# Nanobody edits at a strand-rich site on an insect single-stranded DNA-binding protein

The site on this single-stranded DNA-binding protein from Pterygota poses a mixed chemical problem. Its strands and loops present an exposed tryptophan among small polar residues, arginines and lysines. A binder must cover nonpolar surface while accommodating charges and hydrogen-bonding groups that water would otherwise satisfy.

Target sequence: MFSSVAKTLLRNGTYRSYCTDPSRIEKTVNSVTLLGRVGADPQRRGNEDHPVVMFSVATHSNYKYESGDWMQKTDWHRVVVFKPGLRDAVMSYLKKGQRTMITGKITYGEITDQEGKQRGTCSIIADDVIFLQS

Starting nanobody (VHH): ELQLVESGGGLVQAGGSLTVSCAASGFTISDYAMGWSRQAPGKERELVAGIYFGGFTDYADTVKGRFTISRDNAKNTLYLQMNSLKPEDTAMYYCARLEFDPEILRPTPDYWGQGTQVTVSG

All structures, and all verdicts on whether an edit strengthens, weakens or maintains binding, are computed rather than measured. Numbering is sequential along each chain and follows no antibody scheme. Each trial modifies the incumbent, the best design so far, and is compared with it.

## Trial 1: F56G/L105F

F56G/L105F is a better predicted binder and becomes the incumbent. In the binder's CDR2, Phe56 rests against target His60, which Gly56 only grazes. In CDR3, Phe105 keeps the leucine's contacts with target Trp76, His77 and Arg78 and adds Ser56. Elsewhere, binder Phe53 gains target Arg37, binder Asp101 loses its salt bridge to target Arg45, and binder Pro102 leaves target Met54 and Phe55. The larger ring at 105 may cover the strands more fully, but neither edit is tested alone.

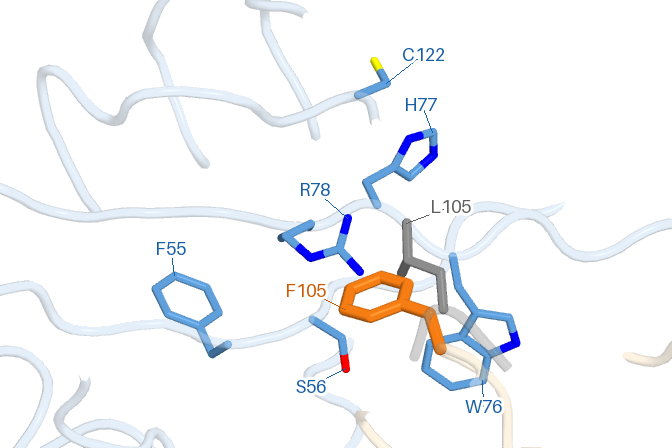
L105F with target Ser56, Trp76, His77 and Arg78, showing the old side chain in gray, the new in orange and target residues in blue. Here and below, any dashes link polar atoms that lie close in one sampled model; the text goes by what most predictions agree on, which may be fewer bonds.

## Trial 2: T57K/P107F

T57K/P107F is far inferior by the score and is discarded. In the incumbent, binder Thr57 hydrogen-bonds to target Gln72 and Thr74, and binder Pro107 lies against target Trp76. The variant cannot be placed reliably, so the loss could stem from either edit or both.

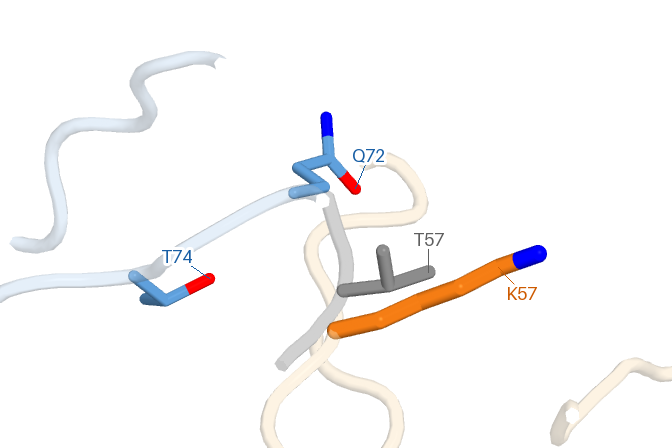
T57K with target Gln72 and Thr74.

## Trial 3: P107L

P107L gives a much poorer predicted binder, and the incumbent stands. The proline contacts target Trp76, whereas the leucine variant has no dependable bound geometry. Since leucine is also nonpolar, proline's compact ring and its restraint of the CDR3 backbone probably matter.

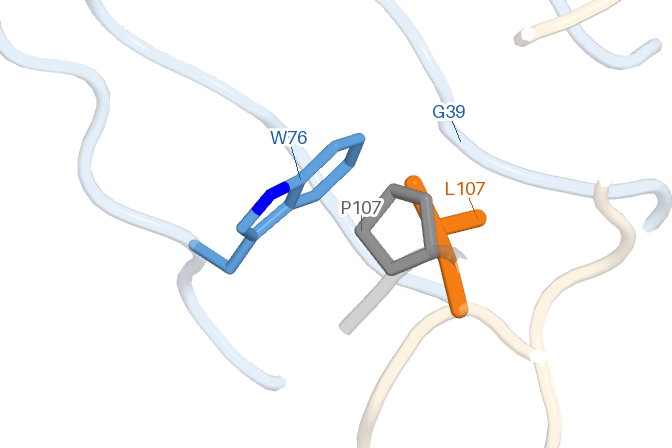
P107L beside target Gly39 and Trp76.

## Trial 4: G56Y

With G56Y, the design is far inferior by the score, so glycine stays. Binder Gly56 skims target His60, Gln72 and Thr74, and the tyrosine's position is uncertain. A bulky ring may hinder the close approach of CDR2, although the starting design does accommodate phenylalanine here.

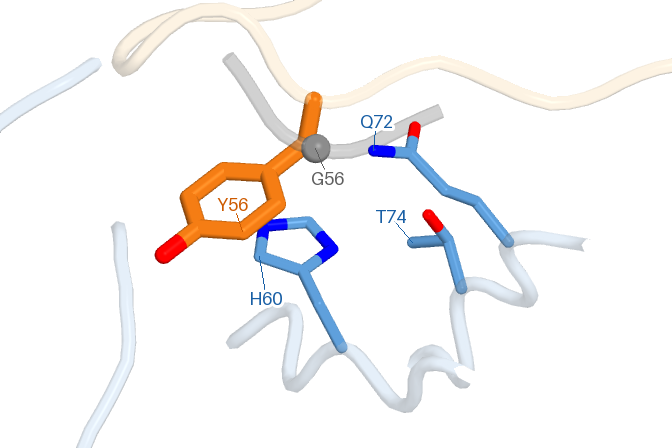
G56Y with target His60, Gln72 and Thr74.

## Trial 5: D31I/F105E

D31I/F105E is a much poorer predicted binder and is dropped. Asp31, in the binder's CDR1, only brushes target Lys96, while binder Phe105 covers the patch around target Trp76. No reliable complex emerges. Replacing that ring with a carboxylate plausibly costs nonpolar contact despite the nearby target Arg78, but the effects of the edits cannot be separated.

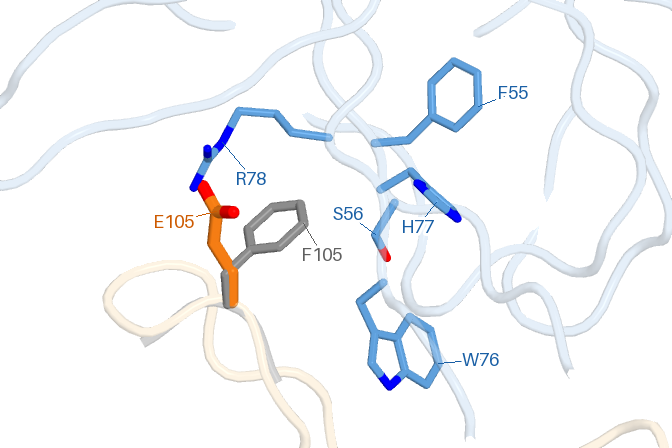
F105E laid onto the earlier design's pose, with target Ser56, Trp76, His77 and Arg78.

## Trial 6: G56Y/D58S

By the score, G56Y/D58S is far inferior and is not kept. Binder Tyr56 reaches target Ala58, Thr59, His60 and Thr74, well beyond glycine's light touch. However, binder Ser58 makes only glancing contact where Asp58 sat against target Lys73 and Thr74, and binder Phe100 loses target Gly39. More contact at one position need not improve the whole interface.

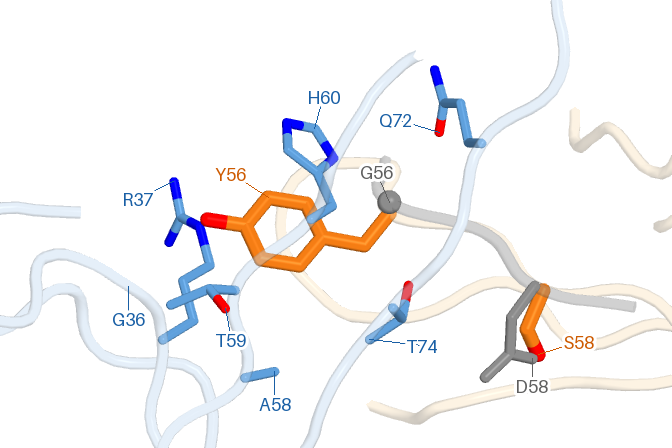
G56Y/D58S with target Ala58, Thr59, His60, Gln72 and Thr74.

## Trial 7: E99W

E99W yields a much poorer predicted binder, leaving the incumbent in place. Glu99, in the binder's CDR3, forms a salt bridge with Lys96 in a target loop. The variant's placement is unresolved, but tryptophan cannot supply that charge pairing, and its bulk may add to the cost.

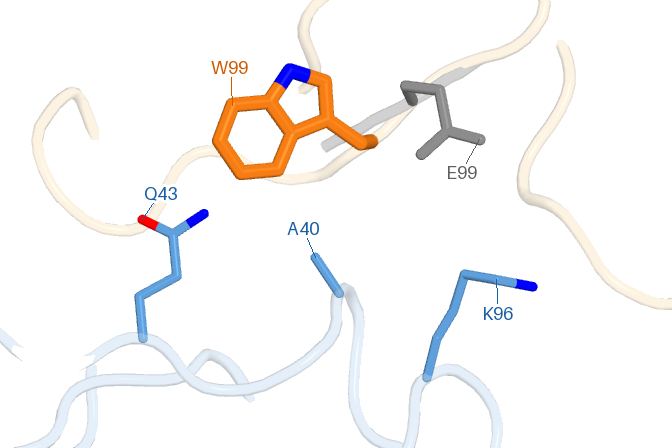
E99W near target Ala40, Gln43 and Lys96.

## Trial 8: D58N

D58N is inferior by the score, and aspartate is retained. Binder Asn58 stays against target Thr74 and hydrogen-bonds to its backbone, but loses target Lys73. Binder Glu103 also gains a salt bridge to target Arg45. The new bonds do not explain the decline, which may reflect removal of a negative charge near the lysine.

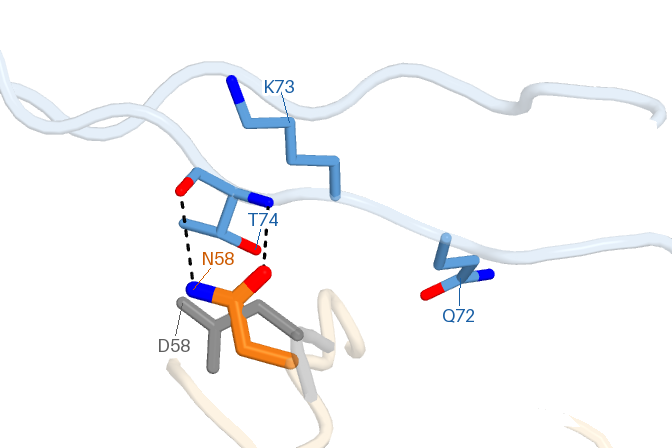
D58N with target Gln72, Lys73 and Thr74.

## Trial 9: G56T

G56T makes a far poorer predicted binder and is set aside. Glycine's slight contacts with target His60, Gln72 and Thr74 give way to an uncertain arrangement. Both threonine and tyrosine fare badly, suggesting that this position benefits from glycine's minimal size or backbone freedom.

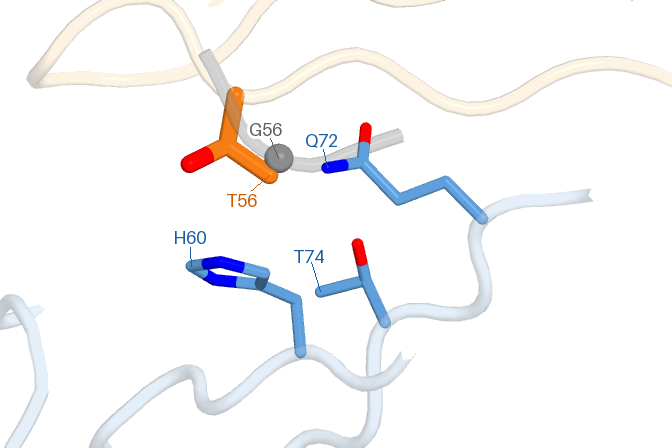
G56T beside target His60, Gln72 and Thr74.

## Trial 10: G54E

The G54E variant is far inferior by the score and is not carried forward. Gly54, in the binder's CDR2, lies at the edge of contact with target Arg37. Glutamate could in principle pair with that arginine, but no trustworthy complex is obtained. The loop may need glycine to hold its shape.

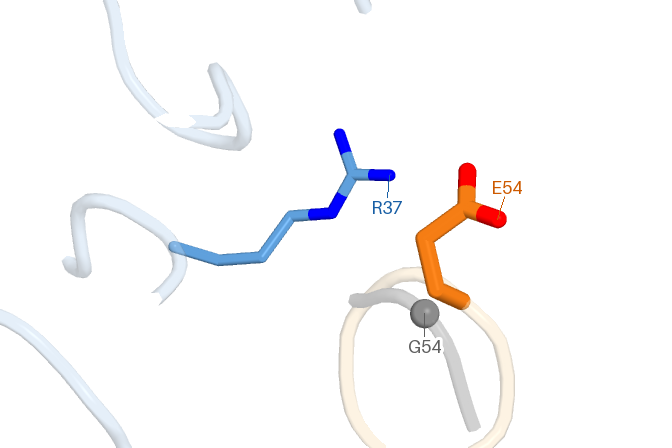
G54E with target Arg37.

## Trial 11: Y52S

Y52S is a much poorer predicted binder, so the incumbent remains. Tyr52, in the binder's CDR2, lies against target Thr74 and Trp76. The variant has no well-defined placement, and serine is probably too small to cover the same surface.

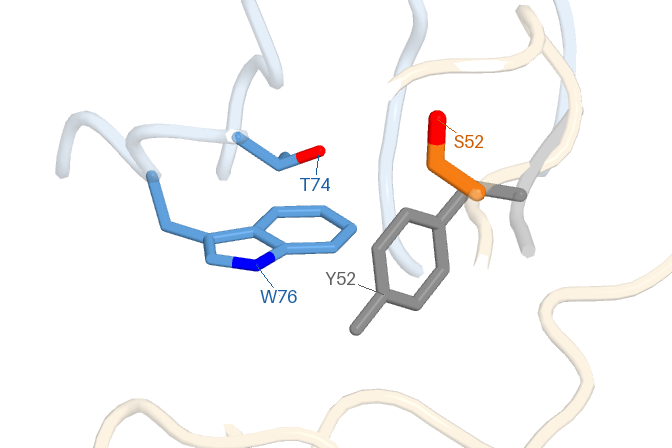
Y52S with target Thr74 and Trp76.

## Trial 12: D58Q

D58Q proves far inferior by the score and is discarded. Binder Asp58 contacts target Lys73 and Thr74, while the glutamine's contacts cannot be assigned. Both amides tried here remove the charge, and the longer one fares worse, suggesting that length matters too.

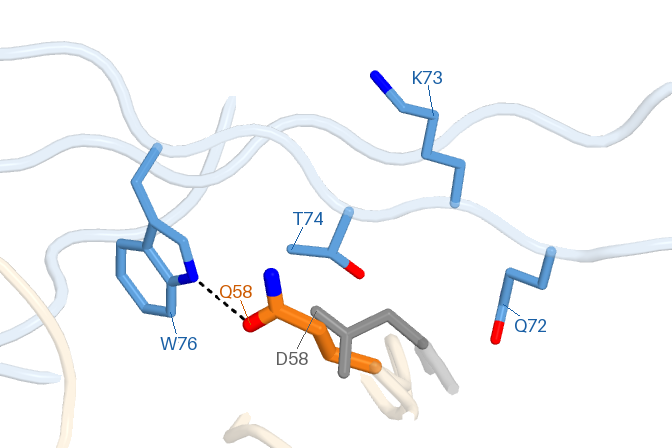
D58Q among target Gln72, Lys73, Thr74 and Trp76.

## Trial 13: Y52Q/D58T

Y52Q/D58T produces a far poorer predicted binder and is not adopted. It removes both the ring against target Trp76 and the carboxylate near target Lys73, and the bound arrangement becomes uncertain. Single edits at these positions suggest that either loss could contribute.

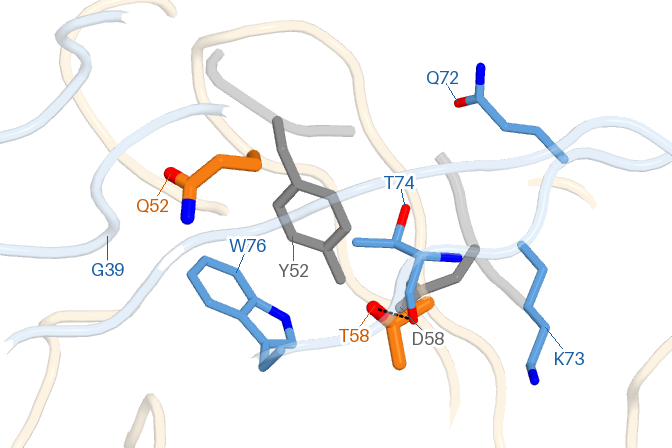
Y52Q/D58T with target Lys73, Thr74 and Trp76.

## Trial 14: Y59S

Y59S is superior by the score and becomes the incumbent, joining F56G/L105F. Tyr59, in the binder's CDR2, leans on target Met71, whereas Ser59 only grazes target Gln72. The contacts do not explain the gain, although they show that the ring is dispensable in the model.

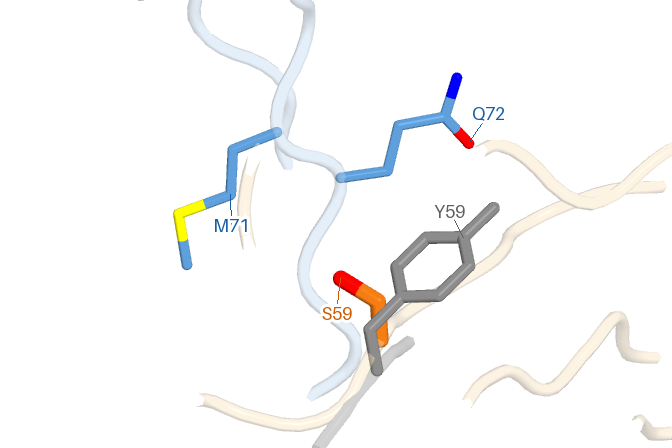
Y59S with target Met71 and Gln72.

## Trial 15: P107Y

P107Y is a much poorer predicted binder than the new incumbent, which keeps its proline. That residue contacts target Trp76, and the tyrosine variant cannot be positioned with confidence. Aromatic and aliphatic replacements alike do badly, consistent with a need for proline's shape.

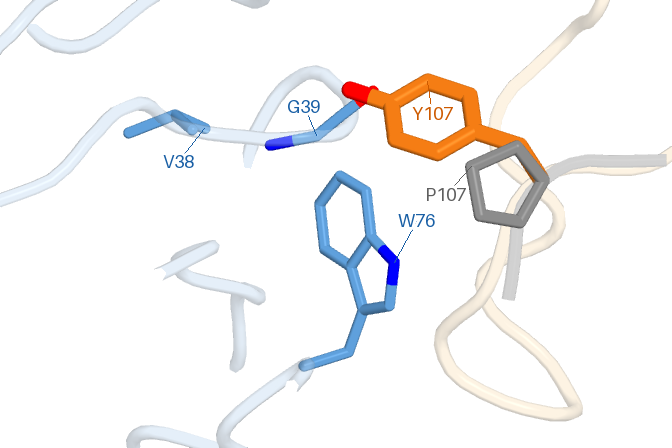
P107Y laid onto the earlier design's pose, with target Val38, Gly39 and Trp76.

## Trial 16: P102L

P102L gives a better predicted binder and is carried forward. Pro102, in the binder's CDR3, scarcely reaches target Arg45, while Leu102 settles against target Gln43 and Phe55. Binder Glu103 gains a salt bridge to target Arg45, although binder Phe100 loses target Ala40. Leucine's longer nonpolar reach probably helps, and a freer backbone may let the neighboring glutamate find its partner.

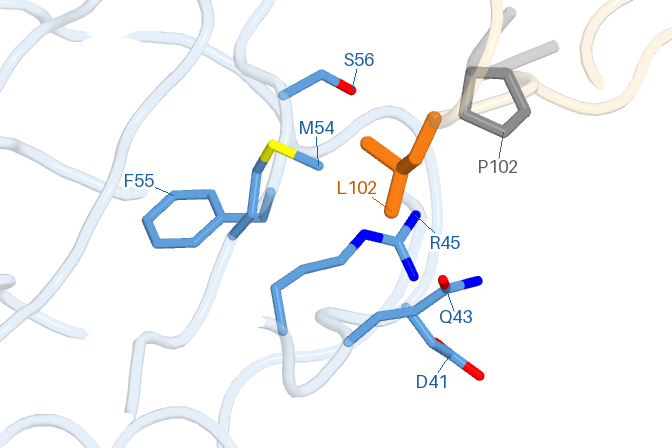
P102L with target Gln43, Arg45 and Phe55.

## Trial 17: Y52F

Y52F is about equal by the score, and the incumbent keeps tyrosine. Binder Phe52 preserves the contacts with target Thr74 and Trp76, and binder Asp58 gains a hydrogen bond to the backbone of target Thr74. Together with Y52S, this suggests that the ring matters and the hydroxyl adds little.

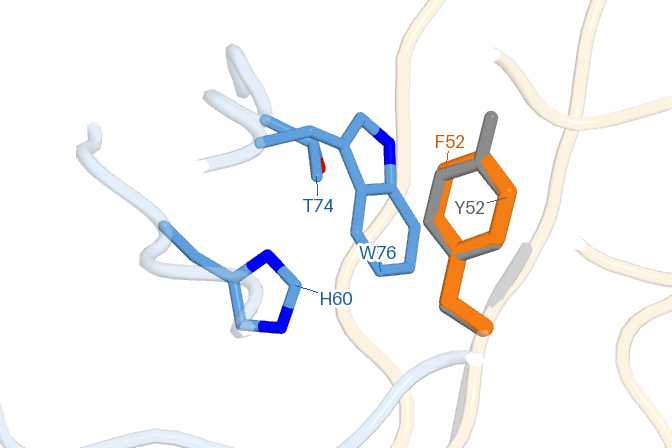
Y52F with target His60, Thr74 and Trp76.

## Trial 18: Y52Q/F53Y

Y52Q/F53Y is a far poorer predicted binder and is dropped. Binder Gln52 keeps target Trp76 but loses Thr74, and binder Tyr53 keeps target Lys96 and Gly97 but loses Arg37. Gains elsewhere do not compensate: binder Asp58 hydrogen-bonds to target Thr74, and binder Leu102 adds target Ala40 and Met54. Losing the ring at 52 is a plausible cause, though F53Y is never isolated.

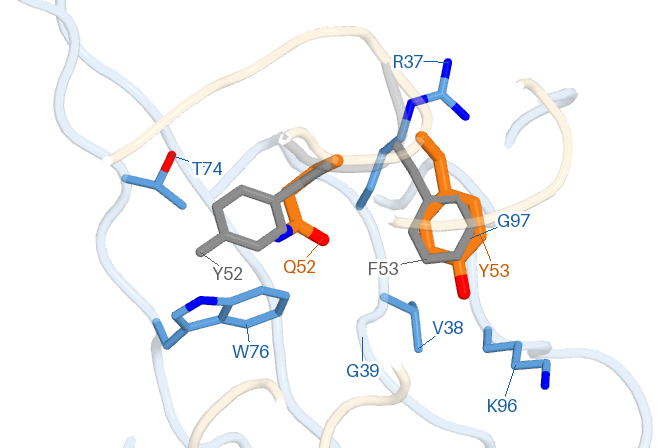
Y52Q/F53Y with target Arg37, Thr74, Trp76, Lys96 and Gly97.

## Final design: F56G/Y59S/P102L/L105F

The best design overall carries F56G/Y59S/P102L/L105F. It is a far better predicted binder than the start, and its interface is modelled with confidence.

Final sequence: ELQLVESGGGLVQAGGSLTVSCAASGFTISDYAMGWSRQAPGKERELVAGIYFGGGTDSADTVKGRFTISRDNAKNTLYLQMNSLKPEDTAMYYCARLEFDLEIFRPTPDYWGQGTQVTVSG

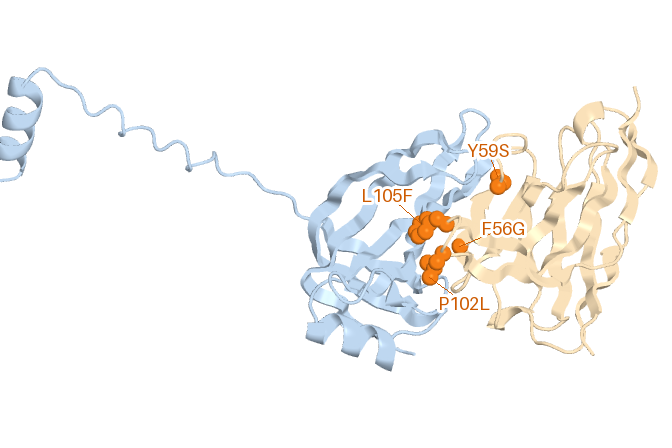
The whole final complex, with the target pale blue, the binder pale orange and side chains that differ from the start as orange spheres.

## What the target wants from a binder

The predictions favor rings around target Trp76, supplied by binder Tyr52, Phe100, Phe105 and Pro107, with phenylalanine serving about as well at 52. Nonpolar contact extends through binder Leu102 to target Gln43 and Phe55, and through binder Phe53 to target Arg37, Lys96 and Gly97.

They also favor well-placed acidic side chains: binder Glu99 pairs with target Lys96, binder Glu103 pairs with target Arg45, and the short binder Asp58 sits against target Thr74. Binder Thr57 adds backbone hydrogen bonds to target Gln72 and Thr74. Small residues suit other CDR2 positions, with glycine preferred at 54 and 56 and serine over tyrosine at 59.

The binder changes to avoid, according to the predictions, are removing the ring at 52, enlarging either of those glycines, neutralizing Asp58, exchanging Glu99 for a bulky aromatic and replacing Pro107. A charge at 105 is also suspect, though it is tested only alongside another edit.